Shaping a minibinder for a strand surface on an ATP-dependent zinc protease

A phenylalanine sits on a strand of the target, an ATP-dependent zinc protease from Chitinophagales, and offers its aromatic ring to a 69-residue minibinder with two helices. Every structure and binding outcome described here is computed from models, not measured.

Target sequence: MKKDFRHIIGRTDKVDFPELDLYNIEAKIDSGAYTSSIHCENVMAFYSQNDHYVSFTIYDKEMPITKEGKVFASKQVKNSFGQIEYRYSINTVINLFGENYIIELALTNRSSMKFPVLLGRKLLRDHFIVDVTRQNLSYREKIKKQVNAEKPYKPGTKKDRLQ

Starting binder: QELEELDRQLARHVRHYLNILRRILRDGDEDDAREAIRHFLQFFGRFLRVYRRYRLRARRRRRRRARRQ

In silico complex, binder last:
Amino acid sequence: MKKDFRHIIGRTDKVDFPELDLYNIEAKIDSGAYTSSIHCENVMAFYSQNDHYVSFTIYDKEMPITKEGKVFASKQVKNSFGQIEYRYSINTVINLFGENYIIELALTNRSSMKFPVLLGRKLLRDHFIVDVTRQNLSYREKIKKQVNAEKPYKPGTKKDRLQ
Amino acid sequence: QELEELDRQLARHVRHYLNILRRILRDGDEDDAREAIRHFLQFFGRFLRVYRRYRLRARRRRRRRARRQ
């Protein structure tokens, strides 16, 4: 863990989860939360071969995509109707500024789709300094590196609406 | 196009669901299997709504092209 250098991260970004094969997911800093979260639906946990797994569905530009992870934590909570619910989290890798970080993601069913990912203090405290006046700093760096790596090939050939 | 990507995502989801169901049938019980089927039906219902919306967009684009004066 690099203590001498921390990246400056803006109030929002587009982030990657390589182990989940999810890229350019809208994310916002939520310094009021300790654990990071991802908006998803159809959260279903199950056991297989003595391990605890969770299936969940995210939306990427309205496209429903189902993913699976190993349960890292589970928490029993009571909903507004007095029913017992379980909330699950996974550990996975987030890529920011070309570097991989371990992130715990709580699997939450929230109504807001504008920023499906909320980045909490658990990720931020040791790795990033937040500049609330800036946006997409990691994404802009990623795009700049991709453009530089692709300079030998024909300019102007690009696809709109890449997934 | 978007419809082609939806078709690919449908195929991935079906494979994902079948894999989960086989694991539950091997290691779980009937309640786990019923819950998994319920989740699949809920997902499929939502997926159909997305599919219908994209089909309507594609039909409007074809009508606009055919309507040249």

That phenylalanine is the target's F46, and I20, R23 and I24 of binder helix 1 gather around it. Helix 2 runs past the target's M44, N42 and P64. Each step tests one or more swaps in the working design, the best binder so far.

Step 1 is R23->V/H39->Q. R23 lies against the target's F46 and forms a salt bridge with its E68, while H39 rests on the target's N42 and M44. The predicted effect is strongly negative, and the model cannot place the binder reliably. Valine cannot make the salt bridge, but either swap could be responsible. The starting binder remains the working design.

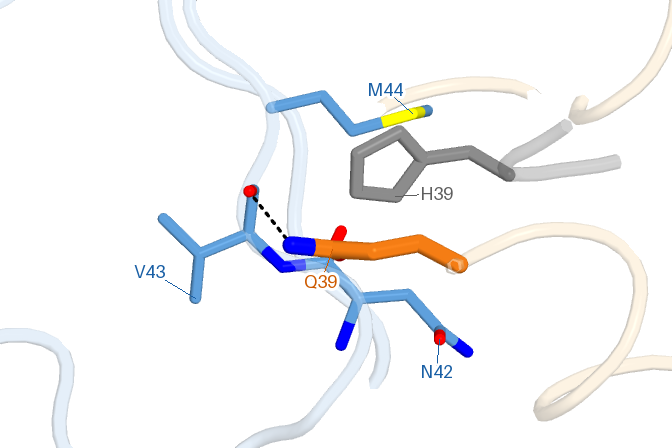
H39->Q beside target N42, V43 and M44, with the old side chain gray, the new one orange and target residues blue. Only one of the repeated predictions is pictured each time, with dashes for its possible hydrogen bonds; the description keeps to bonds found in a majority of the models.

Step 2 tests R23->I alone, replacing the same arginine that spans the target's F46 and E68. Predicted affinity is far lower, again with no dependable bound structure, and the swap is dropped. Arginine offers a hydrocarbon stem to the ring and a charged tip to the glutamate. A shorter, uncharged side chain apparently cannot do both jobs, which could also account for step 1.

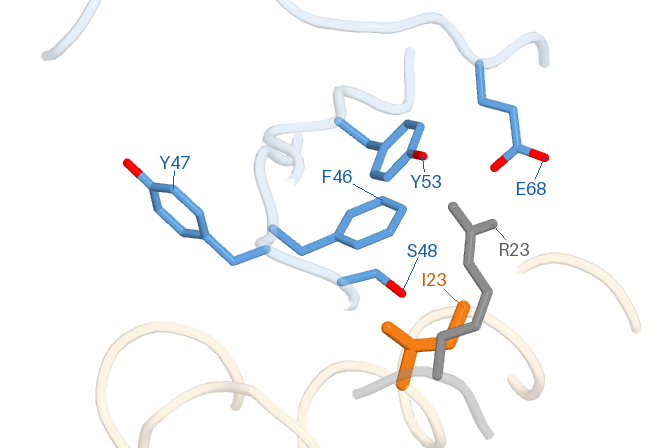
R23->I with target F46, S48, Y53 and E68.

Step 3, H16->L, changes a helix 1 histidine that leans on the target's T66. Predicted binding is essentially unchanged. Leucine keeps that contact and extends to the target's K67 and E68, but the wider reach brings no clear benefit, and the histidine stays.

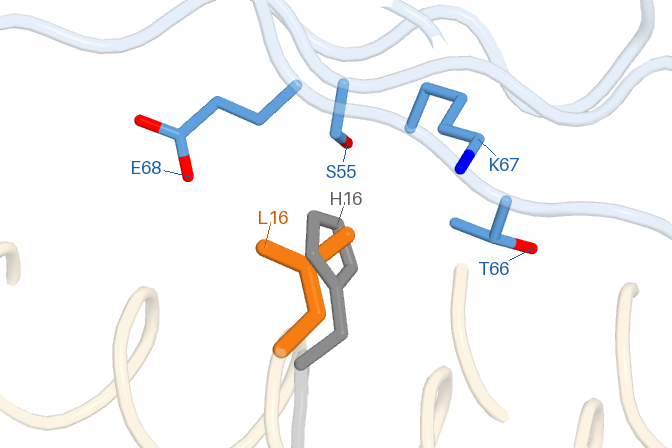
H16->L with target S55, T66, K67 and E68.

One turn earlier in the helix, H13 only grazes the target's T66. Step 4 makes the swap H13->Y, which is predicted to be tolerated, with no real gain. Tyrosine settles against T66 and the binder's H39 gains a hydrogen bond to target N42, while the binder's D27 loses hold of target S48. These changes may cancel out. The swap is not kept.

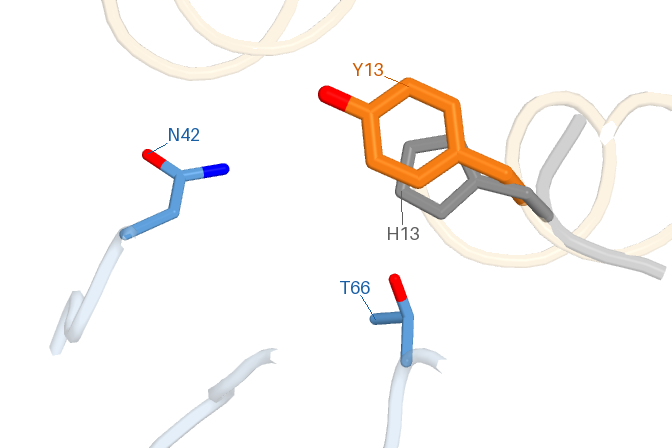
H13->Y with target N42 and T66.

Step 5 pairs H39->N/Y54->V in helix 2. H39 covers the target's N42 and M44, and Y54 brushes its K61 and E62. Predicted affinity stays about level. Asparagine preserves both contacts of the histidine and hydrogen bonds to the backbone of target N42, while valine makes no lasting contact. Neither original ring seems essential, and the working design stays as it is.

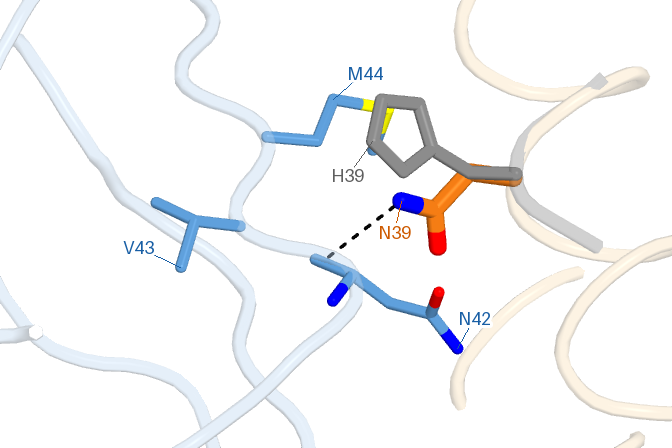
H39->N with target N42, V43 and M44.

In step 6, I24->N replaces a helix 1 isoleucine lying against the target's F46. The swap is predicted to be severely damaging and leaves the binder's placement uncertain. A polar amide is a poor partner for a nonpolar ring and is costly to remove from water, which probably explains the loss. I24 is retained.

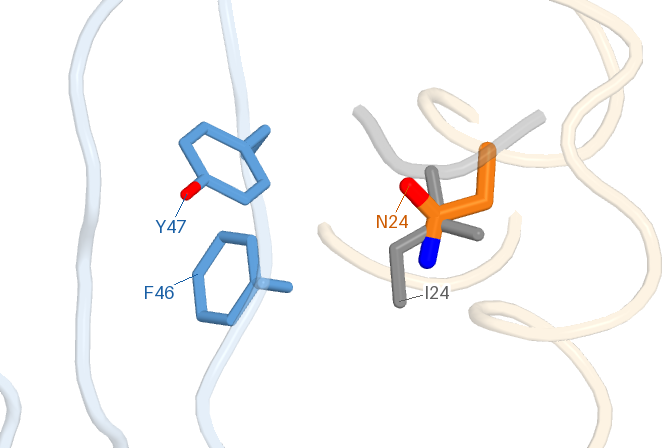
I24->N, laid onto the earlier design's pose, with target F46 and Y47.

Step 7 is Q42->N, at a helix 2 position in faint contact with the target's N42, which happens to share its number. Predicted binding is improved, and the swap enters the working design. The asparagine keeps the amide on a shorter side chain, but its contact is just as faint, so the contacts here do not explain the gain.

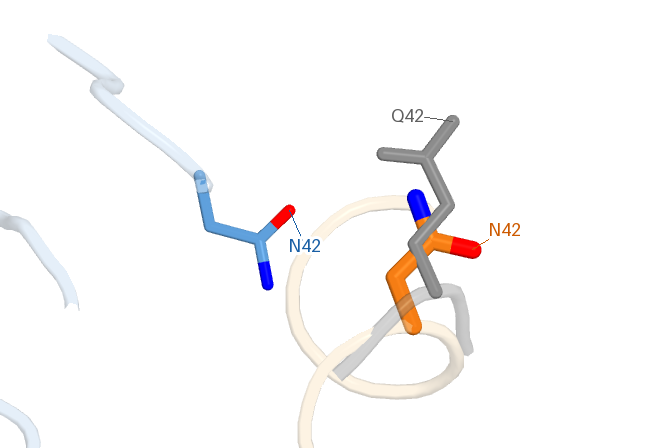
Binder Q42->N opposite target N42.

Step 8, D32->N, removes the charge from a helix 2 aspartate that has no consistent partner on the target. The predicted effect is neutral. Asparagine skims the target's A45 and F46, and a few contacts shift elsewhere. The charge seems to matter little here, and D32 stays.

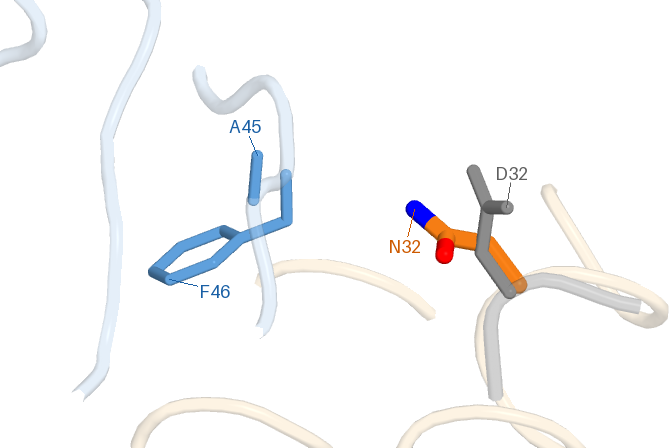
D32->N with target A45 and F46.

Step 9 reverses a charge early in helix 1 with E5->K, where the glutamate makes no sustained contact with the target. Predicted affinity hardly moves. Lysine finds no partner either, as expected outside the interface, and the swap is set aside.

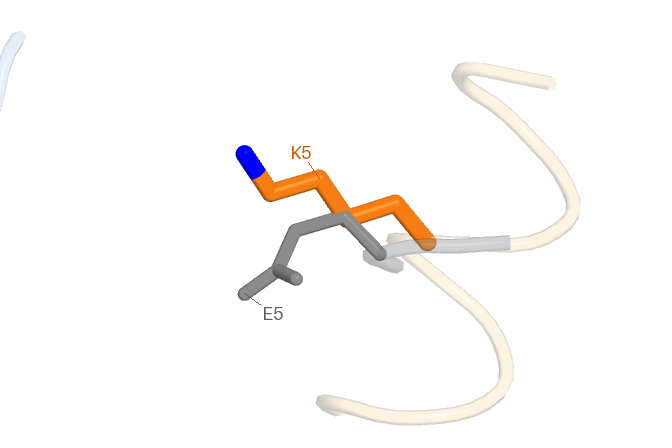
E5->K, with no target residue near enough to draw.

Step 10 combines A36->I/R46->M in helix 2. A36 touches the target's M44, and R46 makes a salt bridge to the target's E41 and a hydrogen bond to its Y59. The predicted effect is positive, and both swaps are carried forward. Isoleucine presents more nonpolar surface to M44, while methionine lies across the target's E41, T57, Y59 and P64. Better nonpolar packing plausibly outweighs the lost polar bonds, which water competes for at a protein surface. Neither swap can be credited separately.

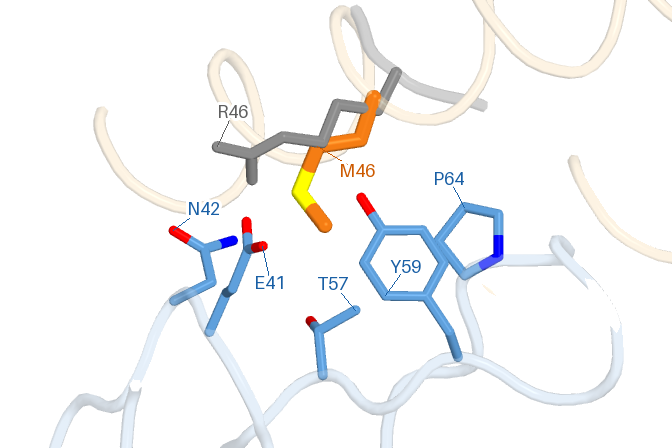
Binder R46->M with target E41, T57, Y59 and P64.

Step 11 is Q9->P/H16->T in helix 1. Q9 lightly touches the target's I65, while H16 now hydrogen bonds to the target's S55 and contacts its T66 and K67. Predicted binding is sharply reduced, and the pair is discarded. Proline only skims target M63, threonine only skims target T66, and the binder's L6 and H13 lose their contact with M63 and backbone bond to T66, respectively. Proline lacks the backbone NH that a helix needs, and threonine is short and favors helices poorly. Either or both could be unsettling this stretch.

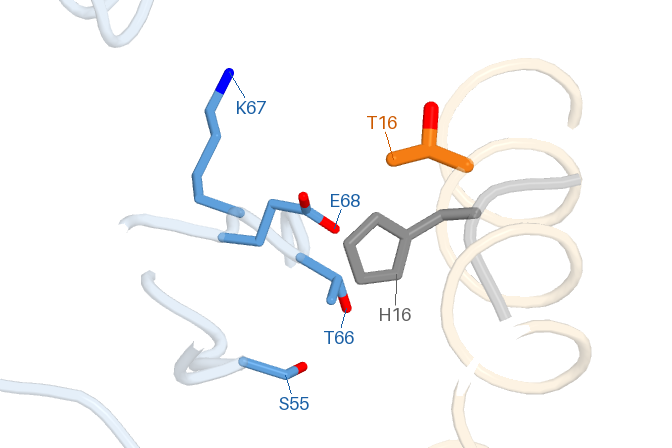
H16->T with target S55, T66, K67 and E68.

Step 12, I36->R, exchanges the isoleucine resting on the target's M44 for a long, charged residue. Predicted affinity is much lower, and no trustworthy complex emerges. Alanine and isoleucine both fit here, so the likely problem is forcing bulk and charge against the nonpolar methionine. I36 remains.

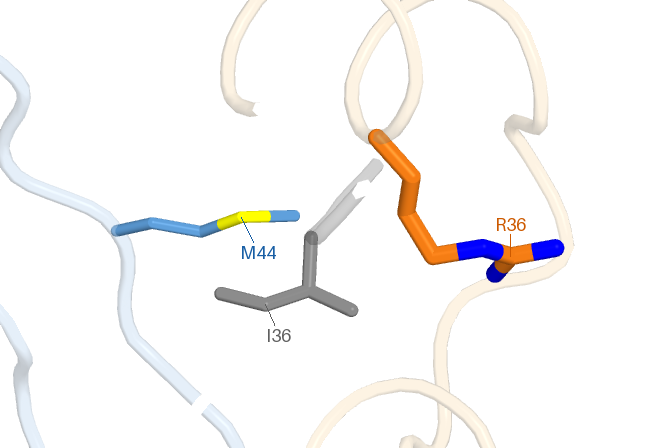
I36->R with target M44.

Step 13 tries N42->G/F47->M in helix 2. In the current model, the binder's N42 contacts and hydrogen bonds to the target's N42, and F47 just reaches the target's P64. The pair is predicted to be damaging and is not adopted. Methionine sits more closely against P64, but glycine gives up the hydrogen bond and most of the contact. Glycine also loosens helices, making it the likelier cause, although neither swap is tested alone.

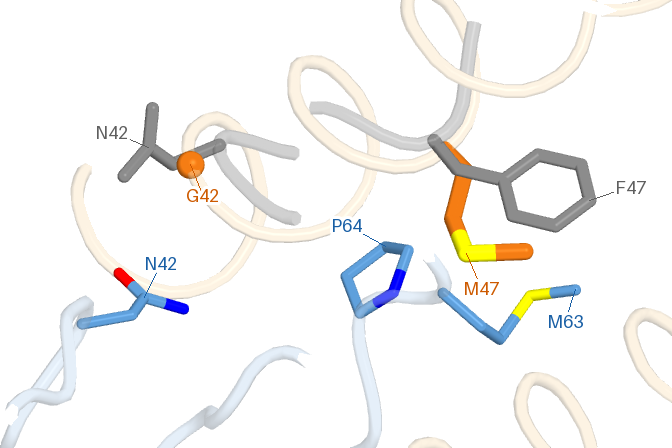
Binder N42->G/F47->M with target N42, M63 and P64.

Step 14 applies H16->L to the current working design, where the histidine bonds to the target's S55 and touches its T66 and K67. Predicted affinity is higher, and leucine is kept. It rests on T66, while the binder's Y17 gains a hydrogen bond to that threonine and D27 regains its bond to target S48. Leucine favors helices and may help this one seat better. The same swap made no difference in step 3, before the changes at binder positions 36, 42 and 46, so its value appears to depend on the rest of the design.

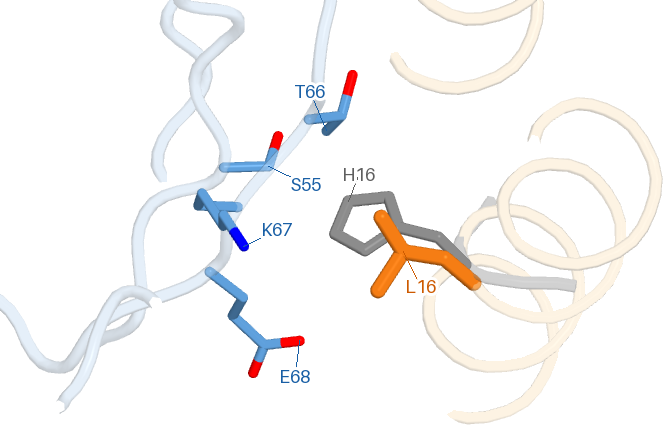
H16->L with target S55, T66, K67 and E68.

Step 15, Q9->K, alters the helix 1 glutamine that brushes the target's I65. Predicted binding is about the same. Lysine lies against target M63, while the binder's V50 loses contact with target P64, perhaps an even trade. This position can evidently take a charge, but the working design keeps Q9.

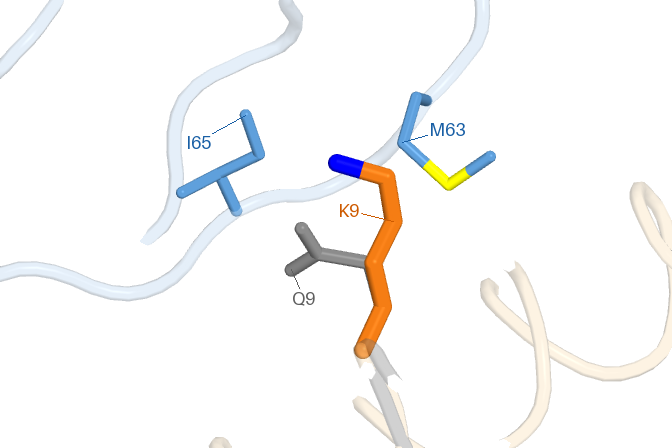
Q9->K with target M63 and I65.

Step 16 is H13->Q. The histidine now sits against the target's I65 and T66 and hydrogen bonds to the T66 backbone. The swap is predicted to be advantageous and joins the working design. Glutamine preserves those interactions and adds a hydrogen bond to the T66 side chain, while the binder's L16 picks up target K67. A flexible amide can both donate and accept hydrogen bonds, which may suit this threonine better than the rigid ring of histidine or tyrosine.

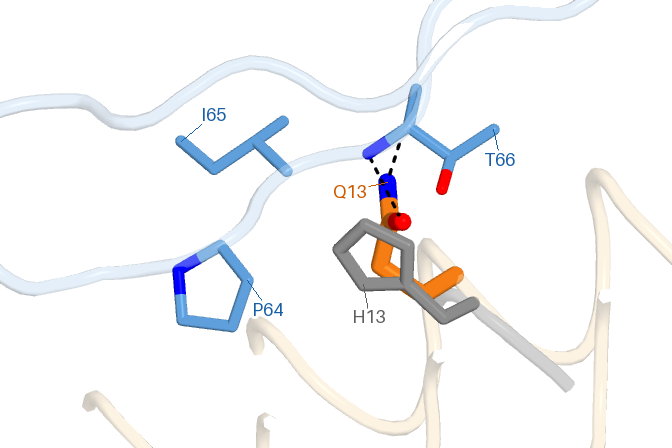
H13->Q with target P64, I65 and T66.

Step 17, E4->A, trims a helix 1 glutamate with no regular target contact. The predicted effect is negligible, and E4 stays. Alanine makes no contact either. The bond from the binder's Q13 to the target's T66 side chain is absent in this model, a caution against resting an explanation on one hydrogen bond.

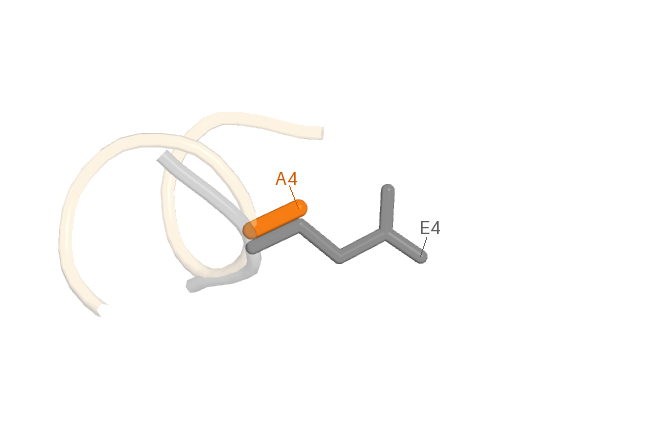
E4->A, with no target residue in drawing range.

The best design overall comes from step 16 and carries H13->Q/H16->L/A36->I/Q42->N/R46->M. Its predicted binding is far better than that of the starting binder, and its interface is modeled with confidence.

Final binder: QELEELDRQLARQVRLYLNILRRILRDGDEDDAREIIRHFLNFFGMFLRVYRRYRLRARRRRRRRARRQ

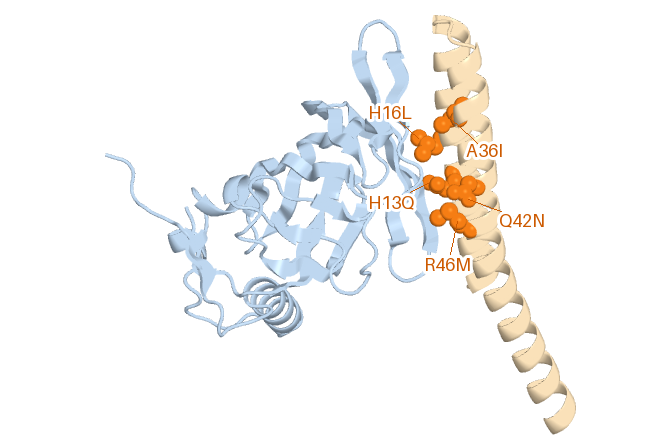
The whole final complex, with the target pale blue, the binder pale orange and side chains that differ from the start as orange spheres.

The predictions favor a binder that surrounds the target's F46 with nonpolar surface, supplied by I20, I24 and the stem of R23, whose charged tip pairs with target E68. They also favor a nonpolar residue at binder position 36 against target M44. Isoleucine there succeeds in combination with methionine at binder position 46, facing the target's Y59 and P64. Around target T66, the preference is for glutamine at position 13 and leucine at 16, and opposite target N42 it is for asparagine at position 42. The binder's D27 and R53 add polar links to the target's S48 and E62, though neither is varied here.

Binder positions 4, 5 and 32 accept the swaps tried with little predicted change. The predictions argue against a branched nonpolar residue at 23, a polar one at 24 and a large charged one at 36. They also suggest keeping proline and glycine out of the contacting helices, with less certainty, since each is tested only alongside another swap.